Engineer: The target is a type II toxin-antitoxin system HicB family antitoxin from a Rubrobacteraceae bacterium, possibly just one domain.

Target sequence: MANYKYRVEIAYSEQDEGYIARVPELGCSAWGESVEEAAREVQDSIEAHLQALRKLGRPIPDPHVVTSA

Starting binder: SHEVVRVRADGRDFVADIHFERKDGLTQFNAVLMYRGRPVARLVAVFDGDRLVVVRAKNASPEEKRVMLDAVRRVLARQ

Backbone model:
């Protein structure tokens, strides 16, 4: 279960012969052999990026808010 | 961005397949260490300029972690 709500874009890349997950709000990415793997690996990328922001004392970007009707 | 770095360690030929993004002065690397075409280890590293701020390794021996981090630093130096 992801503990953050950043937008994740996943697409196949012929050049990388696999799937690239990107998180535009943070500037993170990860590669996987499948959509599921790329999505899982990008979670580690997000965690590393947030850890870096905390260590540097920089603000954590506010992700898109899920609005309930 | 994508870079491939070939590395020989412990008598084995590895390929470090490195993806990276820049945003707001940070560069984040995602390395996959490949052996005989198969992923065997992973590393995520975040740099502020030239300063390593975070490193996380997965399925990596200490030597494999060193190999991936060295490869990442070579790519960073080219930027």
């Amino acid at each position: 279960m992801a503990n953050y709500k950043y937008r994740v874009e996943i697409a196949y890349s012929e050049q990388d012969e696999g799937y690239i997950a990107r998180v535009p709000e943070l500037g993170c990415s990860a590669w996987g052999e499948s959509v599921e793997e790329a999505a899982r690996e990008v979670q580690d990328s997000i965690e590393a990026h947030l850890q870096a922001l905390r260590k540097l004392g920089r603000p954590i970007p506010d992700p898109h808010v899920v609005t309930s009707a | 961005s994508h870079e491939v770095v070939r590395v020989r360690a412990d008598g084995r030929d590895f390929v470090a397949d490195i993806h990276f993004e820049r945003k707001d002065g940070l560069t984040q690397f995602n390395a996959v260490l490949m052996y005989r075409g198969r992923p065997v280890a992973r590393l995520v590293a975040v740099f502020d300029g030239d300063r390593l701020v975070v490193v996380r390794a997965k399925n990596a021996s200490p030597e494999e972690k060193r190999v991936m981090l060295d490869a990442v630093r070579r790519v960073l130096a080219r930027q």

Analyst: All structures and binding effects here are computed, not measured.

Engineer: Binder R42 forms salt bridges with target E37 and E41 and hydrogen-bonds to W31's backbone. Could R42H cost the binder some predicted grip?

Analyst: No, the modelled grip holds. Histidine only rests against E41, so those polar links seem dispensable.

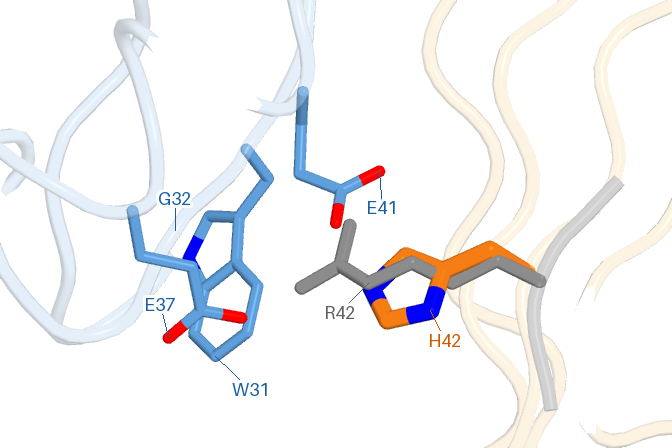
R42H beside target W31, E37 and E41, with the old side chain gray, the new one orange and target residues blue. These views use one predicted model apiece and draw its polar contacts as dashes; the discussion ignores those that don't recur across predictions.

Engineer: Quick sanity check on R42Q, replacing that same salt-bridging arginine: gain, loss, or wash?

Analyst: A predicted wash. Glutamine merely grazes target E37 and E41, again suggesting the charge is optional.

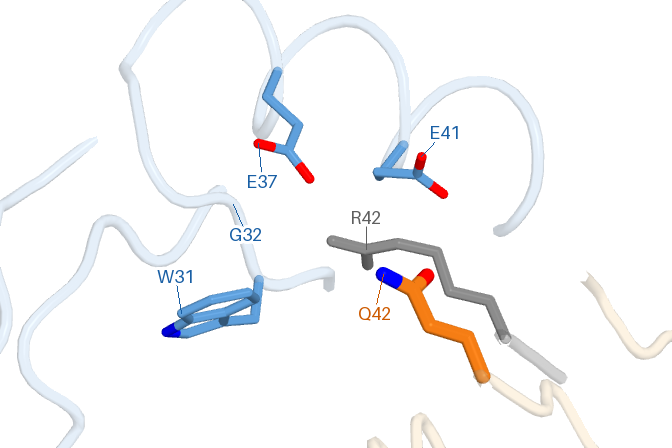
R42Q with target W31, E37 and E41.

Engineer: Binder N30 touches target A30 and hydrogen-bonds to S45 and S29's backbone. How's binding affected by N30V?

Analyst: It isn't, really, in the prediction. Valine only brushes those residues and its side chain cannot hydrogen-bond, so the bonds probably add little.

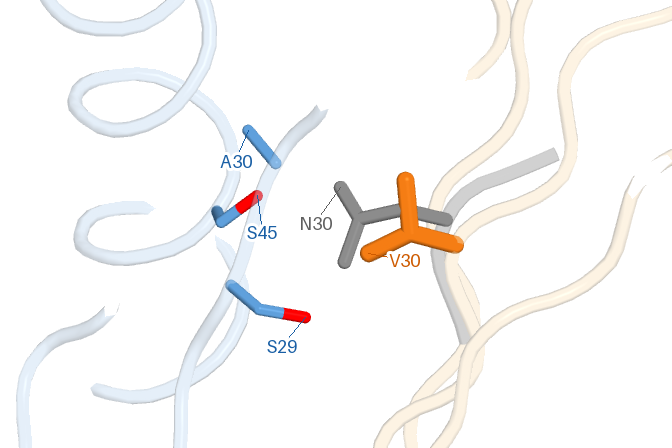
N30V with target S29, A30 and S45.

Engineer: Binder E21 pairs with target R22 and lies along G27, C28 and S29, while binder D24 makes a backbone hydrogen bond with target R58. Does E21A/D24E strengthen or weaken the complex?

Analyst: Neither, as modelled. The backbone bond survives, but alanine keeps only G27. Binder D17 also ends up near the like-charged target D16.

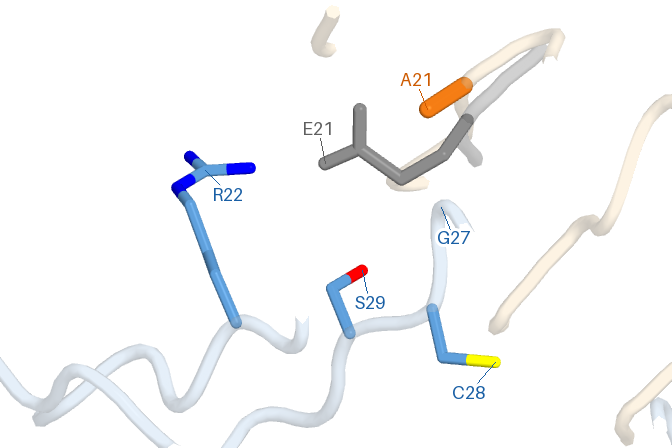
E21A with target R22, G27, C28 and S29.

Engineer: Binder H19 hydrogen-bonds to target D16 and touches I20 and W31. Could H19M loosen the hold?

Analyst: No, the predicted hold is similar. Methionine lies across target I20, S29, A30 and W31, perhaps trading the hydrogen bond for packing. Binder D17 again approaches target D16.

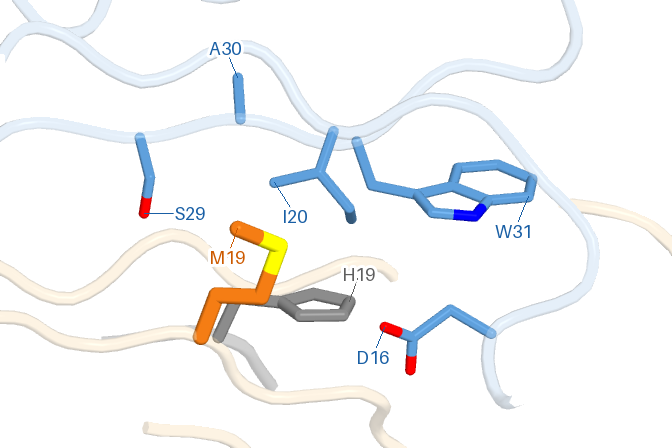
H19M with target D16, I20, S29, A30 and W31.

Engineer: Binder R56 bridges to target E47 and leans on A48. Is R56G a gain, loss, or wash?

Analyst: A large predicted loss, so it is dropped. Glycine makes no lasting contact, and binder E21, N30 and V46 lose some packing too. Removing the whole side chain may leave a gap and make this strand too flexible.

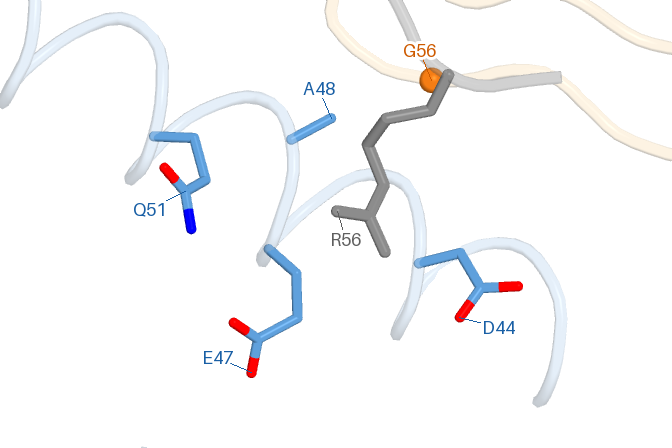
R56G with target D44, E47, A48 and Q51.

Engineer: Binder R51 just brushes target L56. What does R51K do to binding?

Analyst: Little, by the prediction. Lysine keeps the charge and has no persistent target contact, so this position looks peripheral.

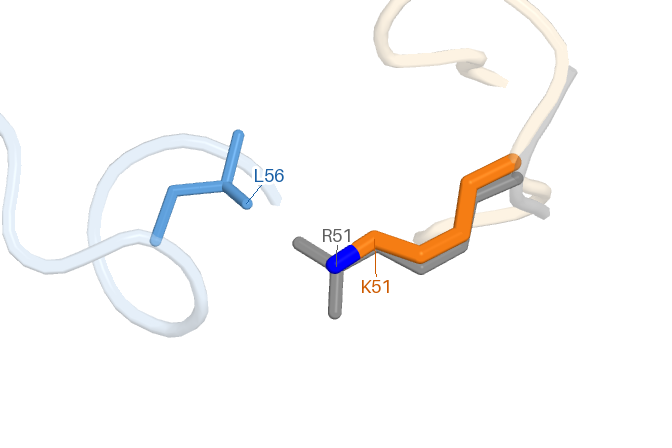
R51K with target L56.

Engineer: Binder L26 rests against target R58. Does L26Y strengthen or weaken the complex?

Analyst: It weakens the modelled complex and is set aside. Tyrosine reaches target H49 and L53 as well as R58, but binder E21, N30 and V46 lose packing. The bulky ring may nudge the sheet out of position.

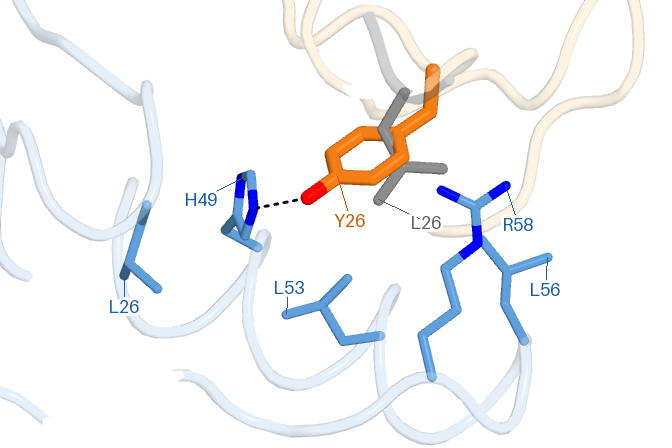
L26Y with target H49, L53 and R58.

Engineer: Binder D17 has no lasting target contact. Could D17Q cost some grip?

Analyst: No, the predicted grip tightens, making this the best design so far and the base for what follows. Glutamine settles against target D16, and binder H2 gains a hydrogen bond to target Q15. Removing a negative charge near D16 probably relieves repulsion.

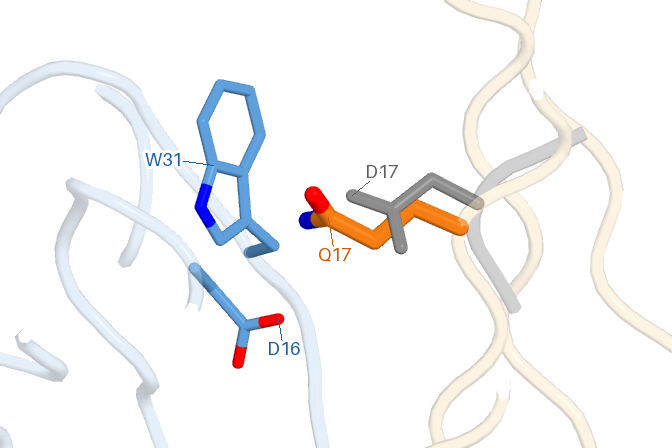
D17Q with target D16 and W31.

Engineer: Binder S1 makes no stable contact, and binder K23 lies along target E25, L26 and G27. Quick check on S1W/K23N: gain, loss, or wash?

Analyst: A predicted loss, so neither is kept. Tryptophan finds no steady partner. Asparagine hydrogen-bonds to the backbone of target L26 but leaves E25 and G27. Losing lysine's reach and charge near E25 could matter, though either mutation may be responsible.

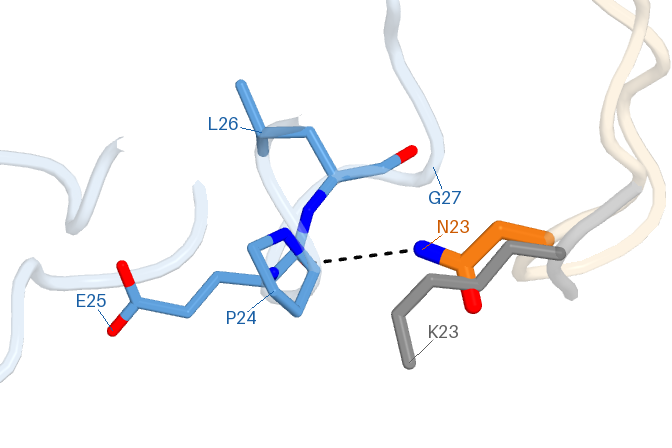
K23N with target E25, L26 and G27.

Engineer: Back to binder H19, which contacts target D16, I20 and W31. How's binding affected by H19S?

Analyst: Hardly at all, as computed. Serine only skims target S29, while binder E21 gains a hydrogen bond to target C28's backbone. Histidine appears replaceable.

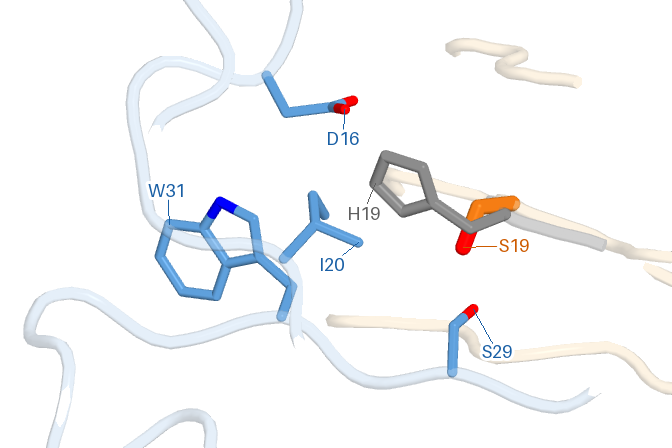
H19S with target D16, I20, S29 and W31.

Engineer: Binder Q28 touches target C28 and S45, hydrogen-bonding to the latter's backbone. Does Q28T strengthen or weaken the complex?

Analyst: Neither, in the prediction. Threonine hydrogen-bonds to target H49 instead, which may compensate.

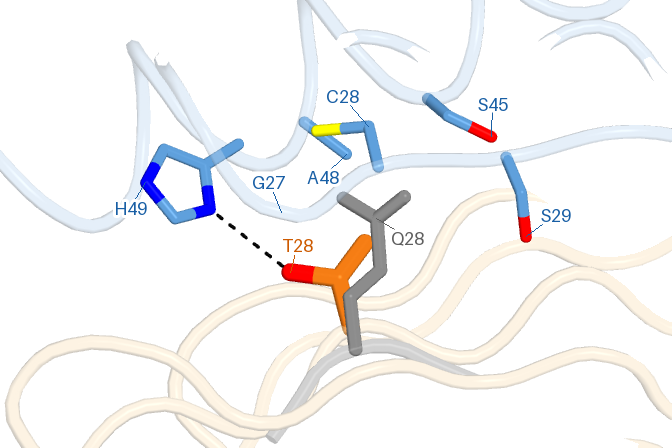
Q28T with target C28, S45 and H49.

Engineer: Binder D48 sits against target L56. Could D48Y loosen the grip?

Analyst: No, the modelled grip stays much as before. Tyrosine also meets L56, while binder L26 loses target L56 and R58, possibly cancelling any benefit.

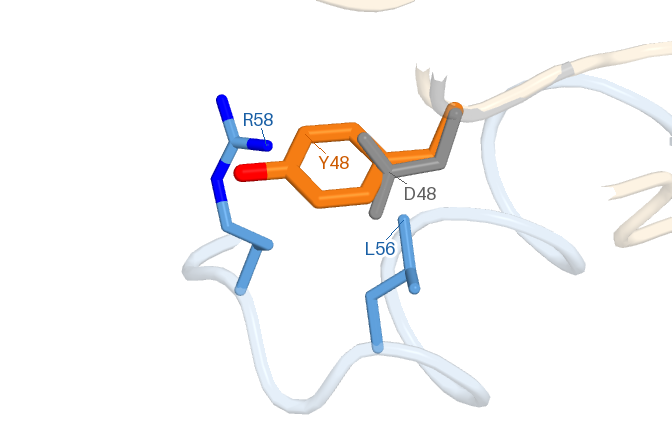
D48Y with target L56 and R58.

Engineer: Binder V54 nestles against A48, Q51 and A52 on a target helix. V54L: gain, loss, or wash?

Analyst: A computed wash. Leucine keeps A48 and Q51 but loses A52, so the extra length seems to buy nothing.

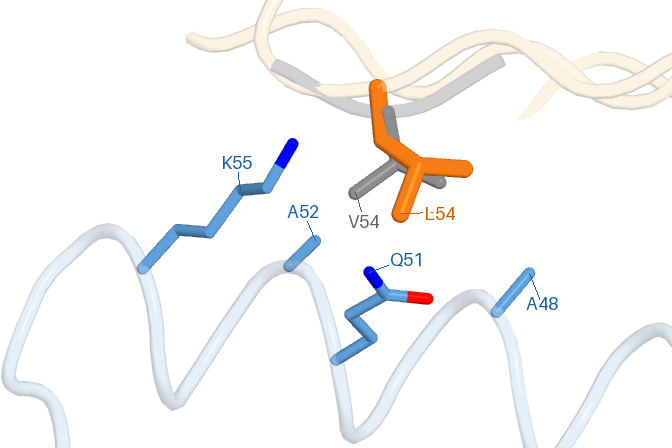
V54L with target A48, Q51 and A52.

Engineer: Binder V53 touches target A52, K55 and L56, with a backbone hydrogen bond to K55. How does binding respond to V53F?

Analyst: Predicted binding hardly moves. Phenylalanine covers A52 and L56 but gives up K55, so the ring apparently fits without helping.

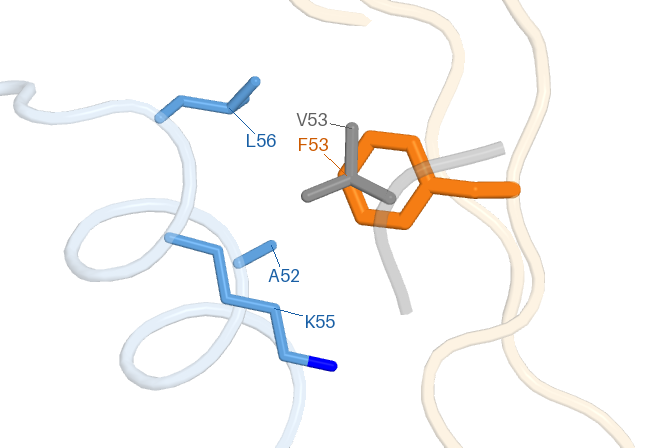
V53F with target A52, K55 and L56.

Engineer: Binder H2 lies against target Q15 and D16, hydrogen-bonding to both. Binder R56 bridges to target E47, touches A48 and now hydrogen-bonds to Q51. Does H2N/R56Y strengthen or weaken the complex?

Analyst: Neither, as modelled. Asparagine keeps both hydrogen bonds, and tyrosine leans on target D44. The E47 salt bridge is gone, which suggests glycine's problem was lost bulk or strand rigidity more than lost charge.

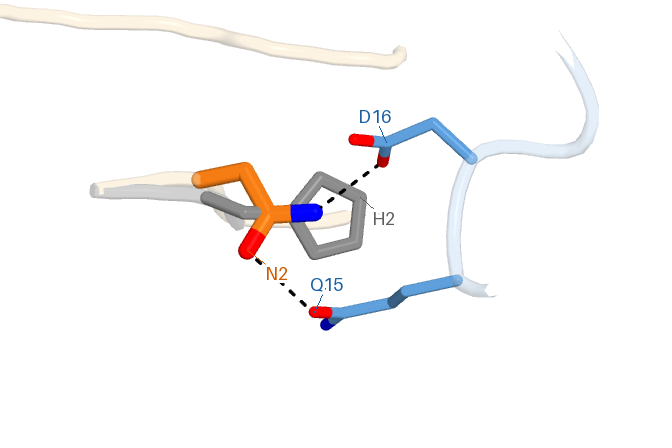
H2N with target Q15 and D16.

Engineer: Could H2N alone, replacing that histidine against target Q15 and D16, cost any grip?

Analyst: No, the predicted grip is about the same. The hydrogen bonds remain without the ring's packing. This also suggests H2N wasn't masking a large penalty from R56Y.

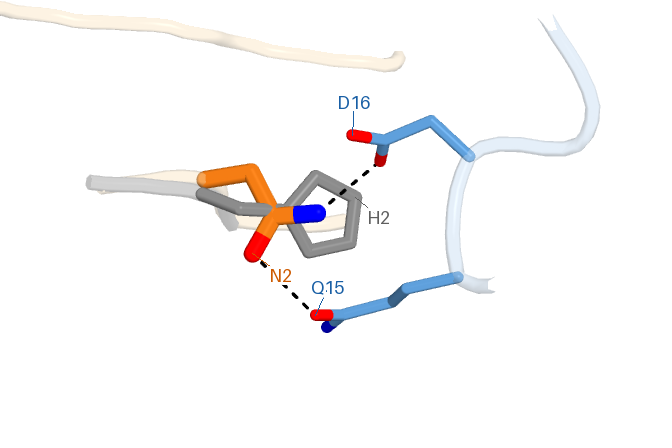
H2N alone with target Q15 and D16.

Engineer: Binder H19 contacts target D16, I20 and W31, and binder V44 currently touches only target A48. H19N/V44I: gain, loss, or wash?

Analyst: A predicted gain, and both are kept. Asparagine retains the D16 hydrogen bond while giving up the ring's packing. Isoleucine spans target D44, S45 and A48, plausibly fitting the helix more snugly. Neither mutation appears alone, so the credit can't be divided.

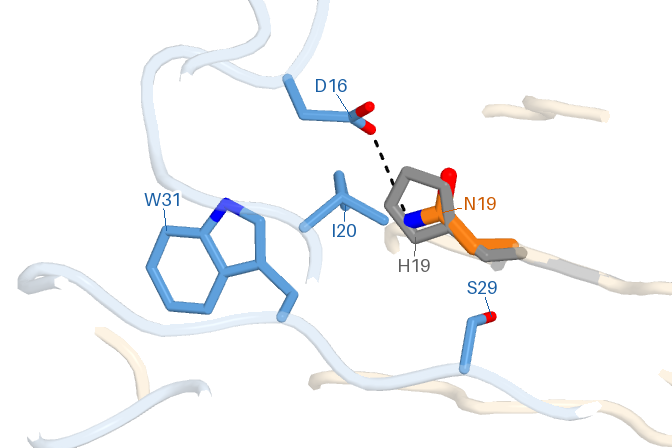
H19N with target D16, I20, S29 and W31.

Engineer: Which design comes out best overall?

Analyst: The one carrying D17Q/H19N/V44I. It is predicted to bind far better than the starting design, with a confidently modelled interface.

Final binder: SHEVVRVRADGRDFVAQINFERKDGLTQFNAVLMYRGRPVARLIAVFDGDRLVVVRAKNASPEEKRVMLDAVRRVLARQ

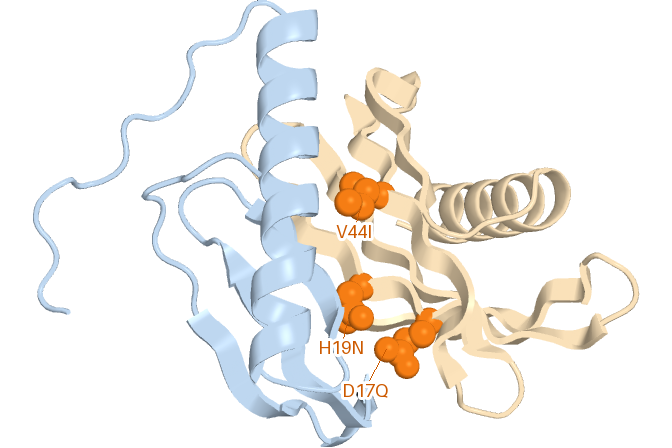
The whole final complex, with the target pale blue, the binder pale orange and side chains that differ from the start as orange spheres.

Engineer: So what does this target want from a binder?

Analyst: The predictions favor a sheet laid across the target's G27 to W31 strand and the helix running through D44 to L56. Against that helix, binder I44, V46, V53 and V54 supply compact hydrophobic side chains, and enlarging 53 or 54 brings no predicted gain. Position 56 seems to need a substantial side chain, with arginine or tyrosine both serving.

Near target D16, the predictions favor uncharged polar residues: glutamine at binder 17, and asparagine at 19 when paired with isoleucine at 44. Binder E21, Q28, N30 and R42 make polar contacts, but each tolerates replacement, so a salt bridge or hydrogen bond in a model isn't necessarily essential.

The things to avoid are glycine at binder 56, tyrosine in place of leucine at 26, a negative charge at 17, and the S1W/K23N combination.